# Nanobody variants against ribosomal protein uL16

The target was uL16, a protein of the large ribosomal subunit of Koribacter versatilis. The site addressed by the nanobody spanned strands, loops and helices, and mixed aromatic and aliphatic side chains with charges of both signs.

Target sequence: MLMPKKVKYRKQQRGRMRGKAWRGSELSFGDFGLKVLEPGWISDRQIEASRVAMTRFIKRGGKIWIRLFPDKPVTKKPAETRMGKGKGAPDHWVAVVRPGKILFEMEGVSVTDAAEAMRLAAHKLPLRTKFVARETSAH

Starting nanobody: QLQLVESGGGLVQAGGSMRLSCAASGTITNYLMGWHRQAPGKQRELVAKIDGGTTRYDDSVKGRFTISRDNTKNTVYLQMNSLKVEDTAVYYCAAMTSTRDSDDYWGQGTQVTVSS

Predicted complex (target, then binder):
Amino acid sequence: MLMPKKVKYRKQQRGRMRGKAWRGSELSFGDFGLKVLEPGWISDRQIEASRVAMTRFIKRGGKIWIRLFPDKPVTKKPAETRMGKGKGAPDHWVAVVRPGKILFEMEGVSVTDAAEAMRLAAHKLPLRTKFVARETSAH
Amino acid sequence: QLQLVESGGGLVQAGGSMRLSCAASGTITNYLMGWHRQAPGKQRELVAKIDGGTTRYDDSVKGRFTISRDNTKNTVYLQMNSLKVEDTAVYYCAAMTSTRDSDDYWGQGTQVTVSS
């Protein structure tokens, strides 16, 4: 699961949007989402902490999608201690995000509950975020 | 990894019917599948989605459009009936896993044009 490399796929996806760069920056299926406002790395541990926070709040009342995949390995060992080898074993994995990336989506709950669940999730993350709702649903 | 290819678009008269197909390069059983559309000058909007046996539709197409899937053929369909000029758009097939690892996948789109 964590091993698929999608670099070529992402390039292909970009081209099909007729020059509009919005891959991952709009809600795909949910009514509510959490959007990151700055670039950075989000660790697999931070993603899981956010998921748990949202799940505990909504319990069985809704559905959550995680729009992040931590596909970038991070190691602790300095490169010089791995003589003659490529990468060392990963310490953990991170998802690389850019401003506007949707991190999570949610449906099946009220706007009030979604906003609170997303606020709790945001407290586990190292980056500034914004709660968003599907534009047509907001009217 | 997953590739989606739409087909079945074209020109149709208002009141007519059309069926879009979305062929996937692999197994779609565990994917949430959906159709989006983007009319000229408008934002892309979700039209229909299917997750397992559960479907949901945008209000503007309820009763006229039907989403279905055939997991043995790795194909998703959108049956569009009673078409209106305002249904004119590029229609995109989309997939997202129903697990915590939610990369989304998008097709290239197929043009649907409804003439009066």

The target's strands contributed Asp31, Lys63, Trp65, Ile66 and Glu107, its loops Ser28, Phe29, Arg67, Phe69 and Pro70, and a helix Ile47, Glu48 and Arg51. Numbering runs sequentially along each chain and follows no antibody scheme.

All structures and binding changes here were computed, not measured. Each variant was made from and compared with the current lead, initially the starting nanobody.

## Gly34Asp

Gly34Asp, in the nanobody's first binding loop (CDR1), ranked far worse. Glycine had only grazed target Phe29, and the variant could not be placed reliably. There was probably little room for a charged side chain beside that nonpolar ring.

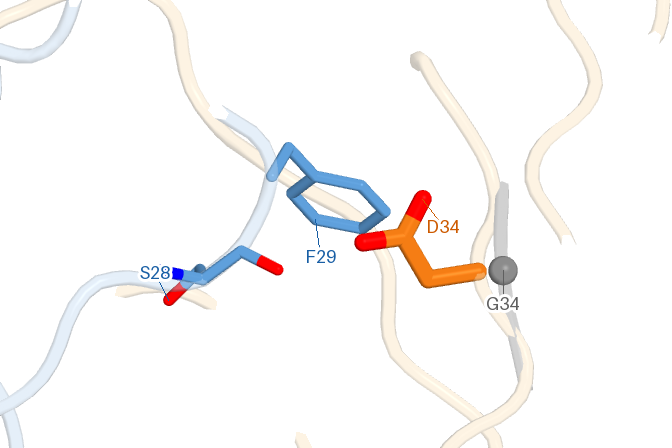
Gly34Asp is overlaid on the earlier pose near target Ser28 and Phe29, with the old residue gray, the new one orange and the target's residues blue. Here and below, any dashes link polar atoms that lie close in one sampled model; the text follows the consensus of the predictions, so the two can differ.

## Arg100Leu

With Arg100Leu in CDR3, the modelled interaction became much weaker. Arginine had formed a salt bridge with target Glu48 and lain against Ile66 and the like-charged Arg51. No dependable pose emerged, but leucine may have offered neither the reach nor the breadth to engage this patch.

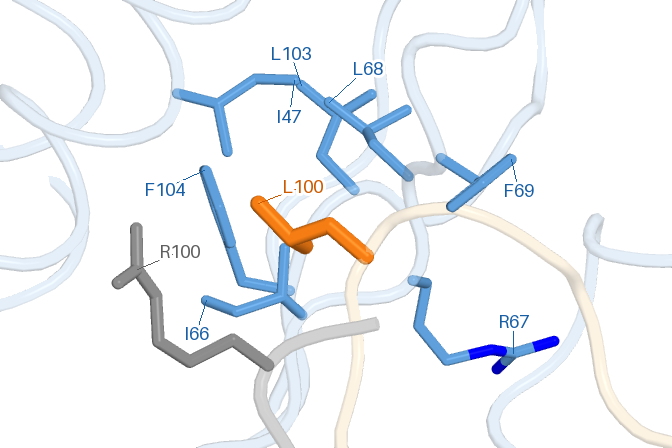
Arg100Leu is superimposed on the earlier pose beside target Ile47, Ile66 and Phe69.

## Ser102Ile

Ser102Ile, also in CDR3, came out behind in the prediction. Serine had shared a backbone-to-backbone hydrogen bond with target Ile66. Isoleucine branches next to the backbone and might have disturbed that pairing, although its placement was uncertain.

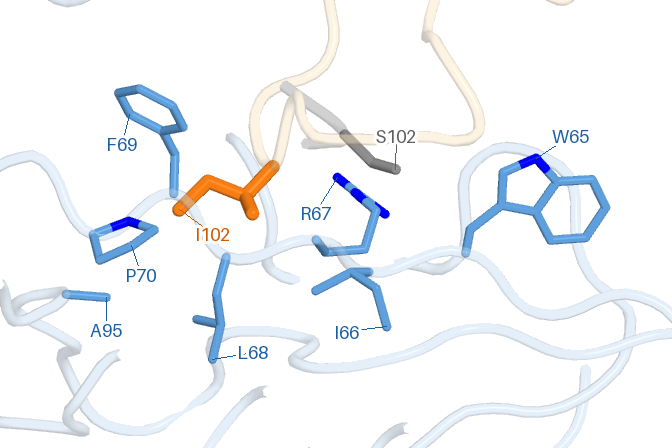
Ser102Ile is laid over the earlier pose by target Trp65, Ile66 and Arg67.

## Asp51Tyr

The CDR2 replacement Asp51Tyr was predicted to be severely damaging. Aspartate had made a salt bridge with target Lys63. The new complex was poorly defined, plausibly because a bulky neutral ring had replaced a compact countercharge.

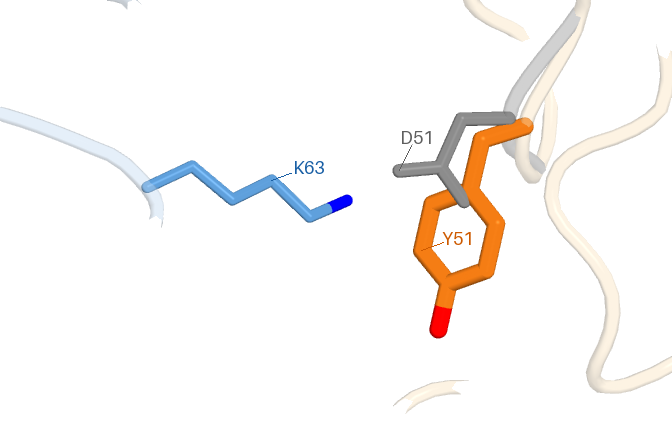
Asp51Tyr is shown on the earlier pose with target Lys63.

## Asp104Ser

Asp104Ser, in CDR3, was inferior by the score. Aspartate had hydrogen-bonded to target Ser28 and paired with the charge of Arg67. The variant's contacts could not be trusted, but short, neutral serine cannot form a salt bridge, which likely mattered.

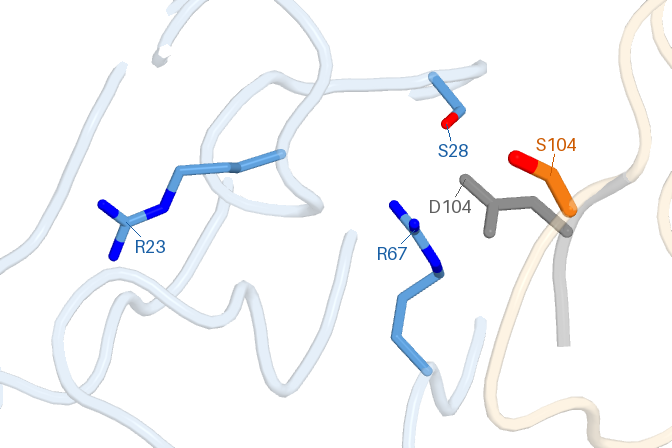
Asp104Ser appears with target Arg23, Ser28 and Arg67.

## Met33Leu/Thr97Ile

Met33Leu/Thr97Ile, spanning CDR1 and CDR3, ranked worse. Nanobody Met33 had only brushed target Phe29, as nanobody Thr97 had target Trp65. With no reliable new pose, these marginal contacts did not explain the loss, and neither replacement could be singled out.

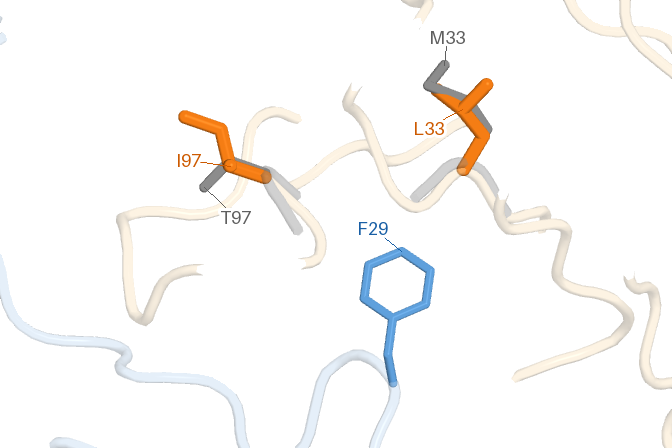
Met33Leu/Thr97Ile is overlaid on the earlier pose near target Phe29.

## Met96Ile

Met96Ile, in CDR3, fell far behind in the prediction. Methionine had rested against target Phe29 and Trp65, whereas the variant had no convincing arrangement. A flexible, unbranched chain probably fitted these rings in a way that hydrophobicity alone could not reproduce.

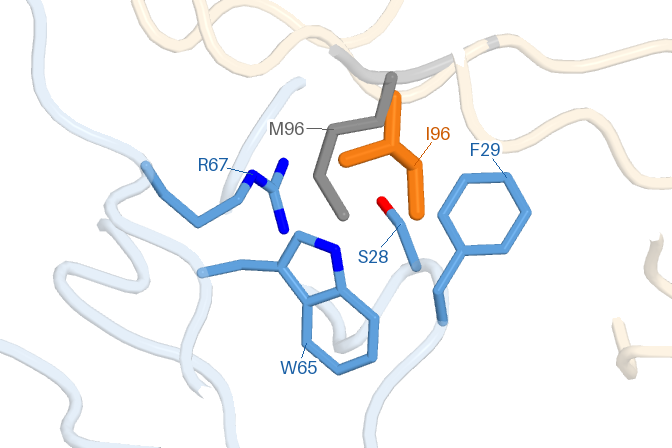
Met96Ile is set on the earlier pose among target Phe29, Trp65 and Arg67.

## Asp101Tyr

Asp101Tyr, in CDR3, strengthened the modelled interaction. Aspartate had leaned on target Phe69, while tyrosine also reached Ile66 and Pro70, and the pose shifted. An aromatic ring presumably suited this nonpolar patch better than a carboxylate, which is costly to remove from water. This variant became the current lead.

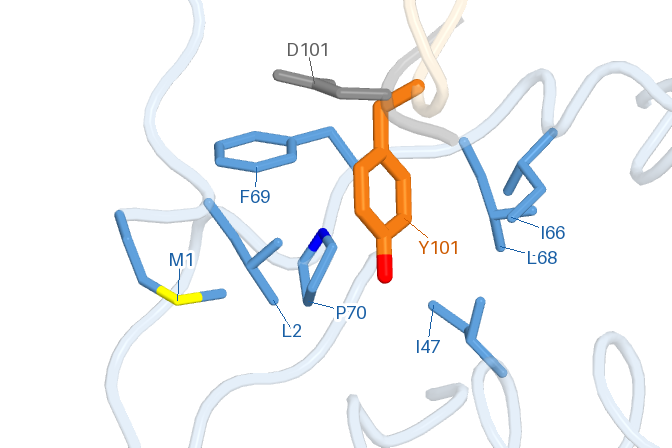
Asp101Tyr is shown among target Ile47, Ile66, Phe69 and Pro70.

## Arg100Trp

Arg100Trp ranked about level with the new lead. The salt bridge to target Glu48 disappeared, but so did the positive charge near Arg51, and tryptophan lay against target Leu2, Arg51 and Ile66. Broad packing and relief of repulsion may have offset the lost bridge. Arginine stayed.

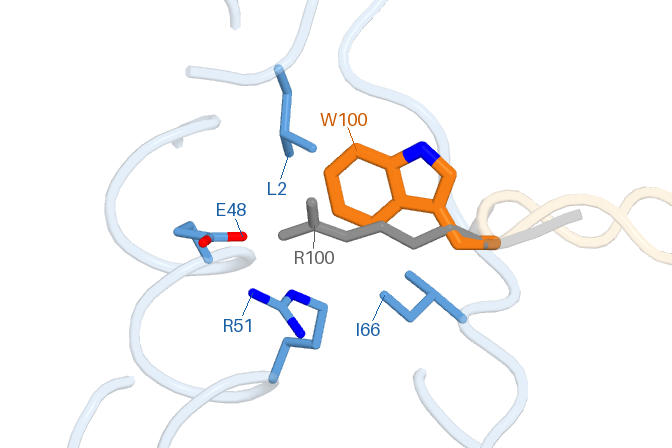
Arg100Trp appears beside target Leu2, Glu48, Arg51 and Ile66.

## Ser102Tyr

Ser102Tyr was predicted to be tolerated, without a gain, and was not kept. Like serine, tyrosine touched target Trp65 and held the backbone bond to Ile66, and it added a backbone hydrogen bond with Arg67. Preserving the main-chain pairing seemed to matter more than side-chain size.

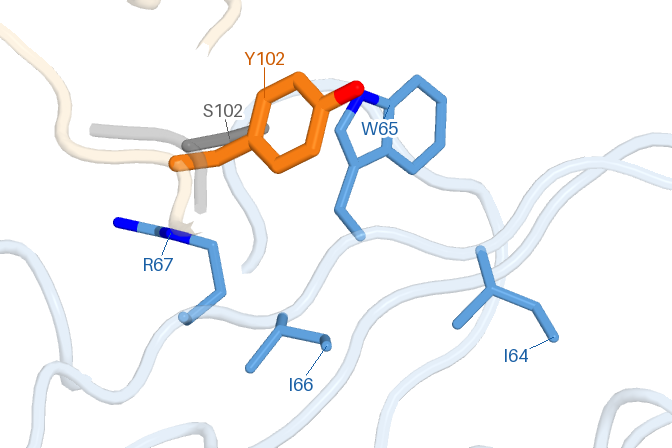
Ser102Tyr is drawn with target Trp65, Ile66 and Arg67.

## Arg56Lys

Arg56Lys, in CDR2, left the modelled interaction essentially unchanged. Lysine reproduced arginine's salt bridges to target Asp31 and Glu107, suggesting that either long, positive side chain could serve. The current lead kept arginine.

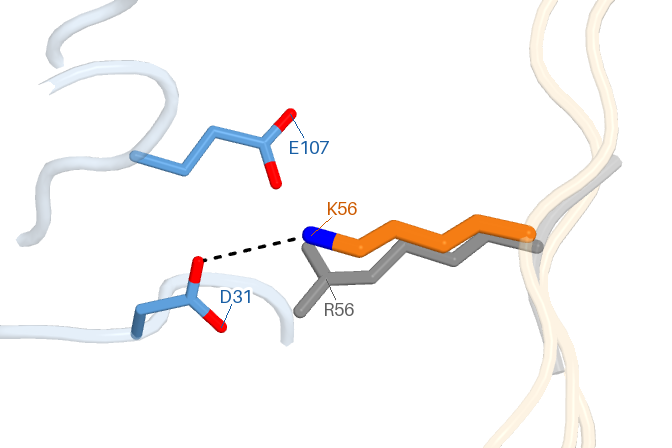
Arg56Lys is shown with target Asp31 and Glu107.

## Arg56His/Thr97Val

Arg56His/Thr97Val came out behind in the prediction. Histidine lost the bridges to target Asp31 and Glu107, and valine lost threonine's faint touch on target Trp65. A shorter, mostly neutral residue facing those acids was the likelier cause, though neither replacement was tested alone.

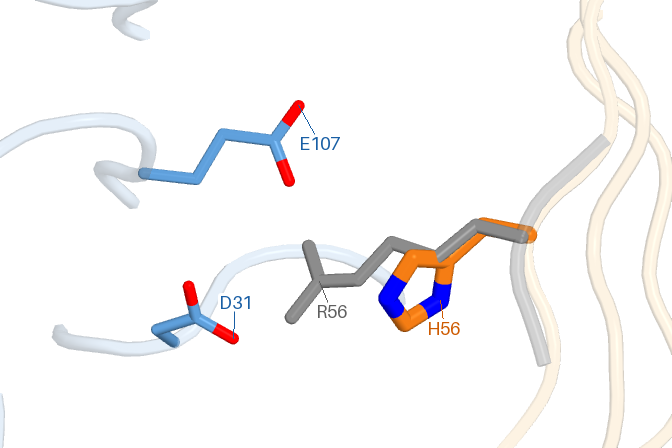
Arg56His is shown with target Asp31 and Glu107.

## Ala94Met/Arg100Lys

The CDR3 pair Ala94Met/Arg100Lys was roughly equivalent by the score and was not carried forward. Methionine kept alanine's contact with target Phe29 and added Ser28, but nanobody framework residue Leu46 came away from that ring. Lysine retained the bridge to target Glu48 without approaching Arg51 so closely. Gains and losses may have cancelled.

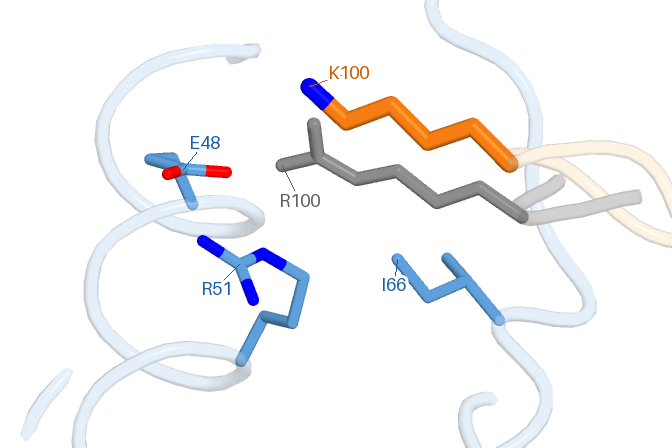
Arg100Lys appears with target Glu48, Arg51 and Ile66.

## Met96Phe

Met96Phe ranked far worse. In the current lead, methionine nestled against target Phe29, Trp65 and Arg67, and the variant yielded no trustworthy complex. Together with the isoleucine result, this suggested a space that accepted a pliable chain but neither a branch nor a rigid ring.

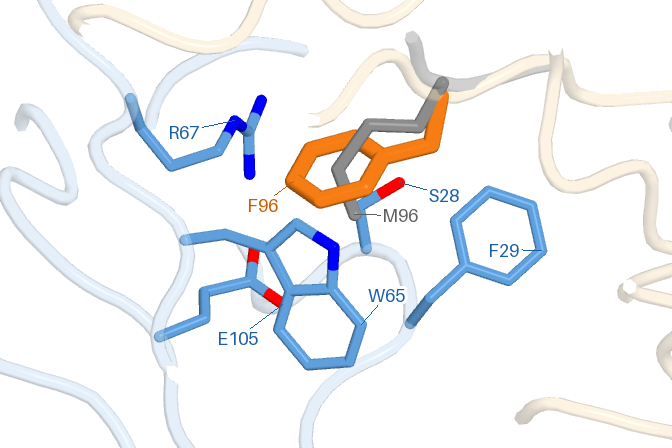
Met96Phe is superimposed on the earlier pose among target Phe29, Trp65 and Arg67.

## Ser98Gln

Ser98Gln, in CDR3, was predicted to be advantageous. Serine had made no lasting contact, whereas glutamine hydrogen-bonded to target Lys63. Its extra length apparently brought an amide oxygen within reach of the lysine. The replacement joined Asp101Tyr in the current lead.

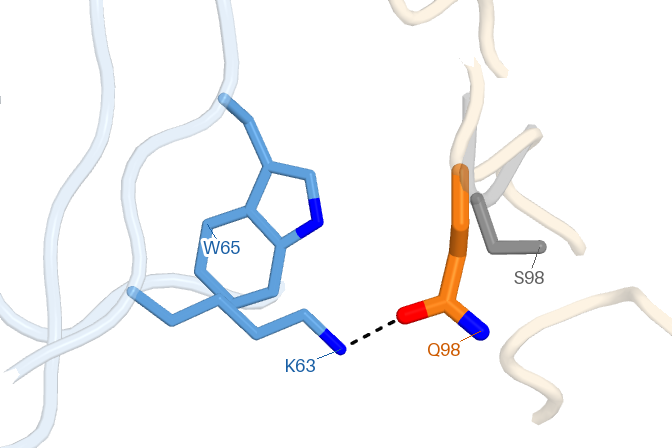
Ser98Gln is drawn beside target Lys63 and Trp65.

## Lys49Tyr

Lys49Tyr, in CDR2, greatly weakened the modelled interaction. Lysine had lain along target Phe29, hydrogen-bonded to its backbone and formed a salt bridge with Glu107. The variant's geometry was unresolved, but tyrosine probably could not imitate a slender chain with a charged tip.

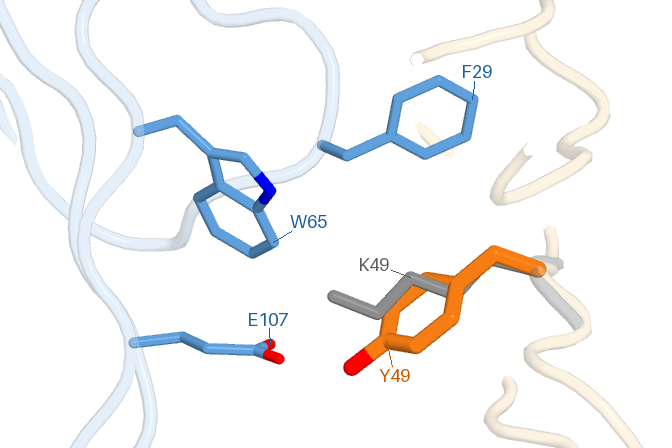
Lys49Tyr is laid over the earlier pose near target Phe29, Trp65 and Glu107.

## Arg100Tyr/Asp103Met

Arg100Tyr/Asp103Met, both in CDR3, came out ahead in the prediction. Tyrosine exchanged the salt bridge to target Glu48 for a hydrogen bond and settled against Arg51 and Ile66, without arginine's like charge. Methionine grazed target Phe69, where aspartate had lacked a steady partner, and nanobody Tyr101 gained contact with target Ile47. The new tyrosine offered an appealing explanation, but credit belonged to the pair, and both entered the current lead.

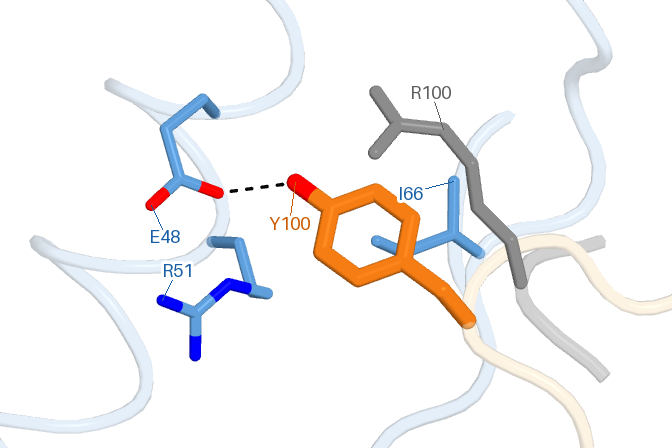
Arg100Tyr appears with target Glu48, Arg51 and Ile66.

## Ala95Lys

Ala95Lys, in CDR3, was inferior by the score and was dropped. Alanine and lysine alike only skimmed target Phe29, so the contacts did not account for the difference.

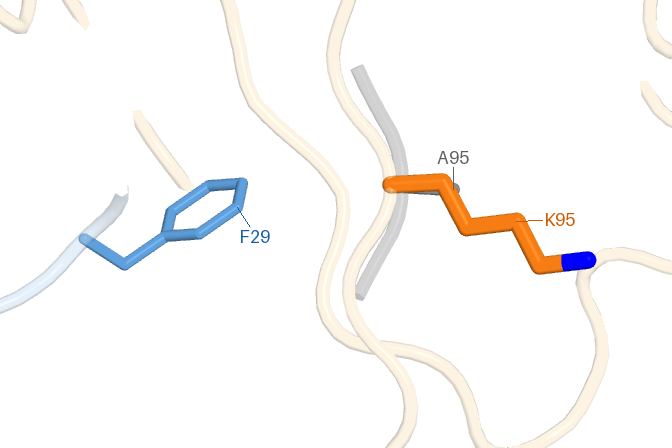
Ala95Lys is shown near target Phe29.

## Ser98Gln/Arg100Tyr/Asp101Tyr/Asp103Met

The best design overall carried these four CDR3 replacements. It ranked far better than the starting nanobody, and its interface was predicted with confidence.

Final nanobody: QLQLVESGGGLVQAGGSMRLSCAASGTITNYLMGWHRQAPGKQRELVAKIDGGTTRYDDSVKGRFTISRDNTKNTVYLQMNSLKVEDTAVYYCAAMTQTYYSMDYWGQGTQVTVSS

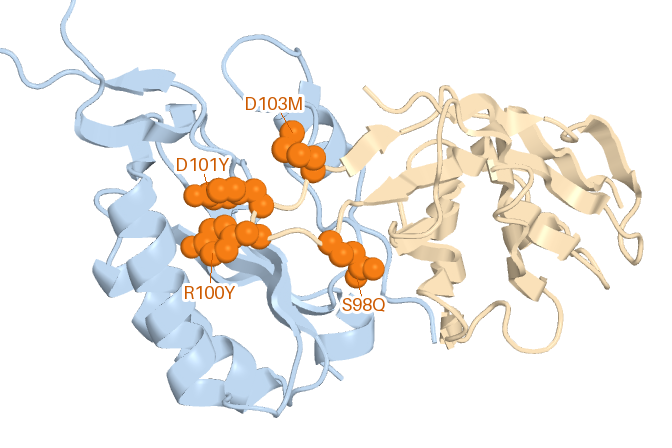
The whole final complex shows the target in pale blue and the nanobody in pale orange, with side chains that differ from the start as orange spheres.

## What this target wants from a binder

The predictions favored a closely fitted core around target Phe29 and Trp65, covered by nanobody Leu32, Ala94 and a flexible Met96, with Gly34 left small. Around it they favored complementary charges: nanobody Lys49 against target Glu107, arginine or lysine at nanobody position 56 against target Asp31 and Glu107, nanobody Asp51 against target Lys63, and nanobody Asp104 against target Arg67.

In CDR3, they favored an aromatic Tyr101 on the patch around target Phe69 and a polar Gln98 long enough to reach target Lys63. Nanobody position 100 accepted a long cation or a broad ring, with tyrosine ranking best alongside Met103. Position 102 accepted serine or tyrosine, which both preserved the backbone bond to target Ile66.

The predictions argued against removing the paired charges at nanobody positions 49, 51, 56 and 104, or adding charge at 34 or 95. They also disfavored leucine at 100, isoleucine at 102, and a branched or aromatic substitute for Met96.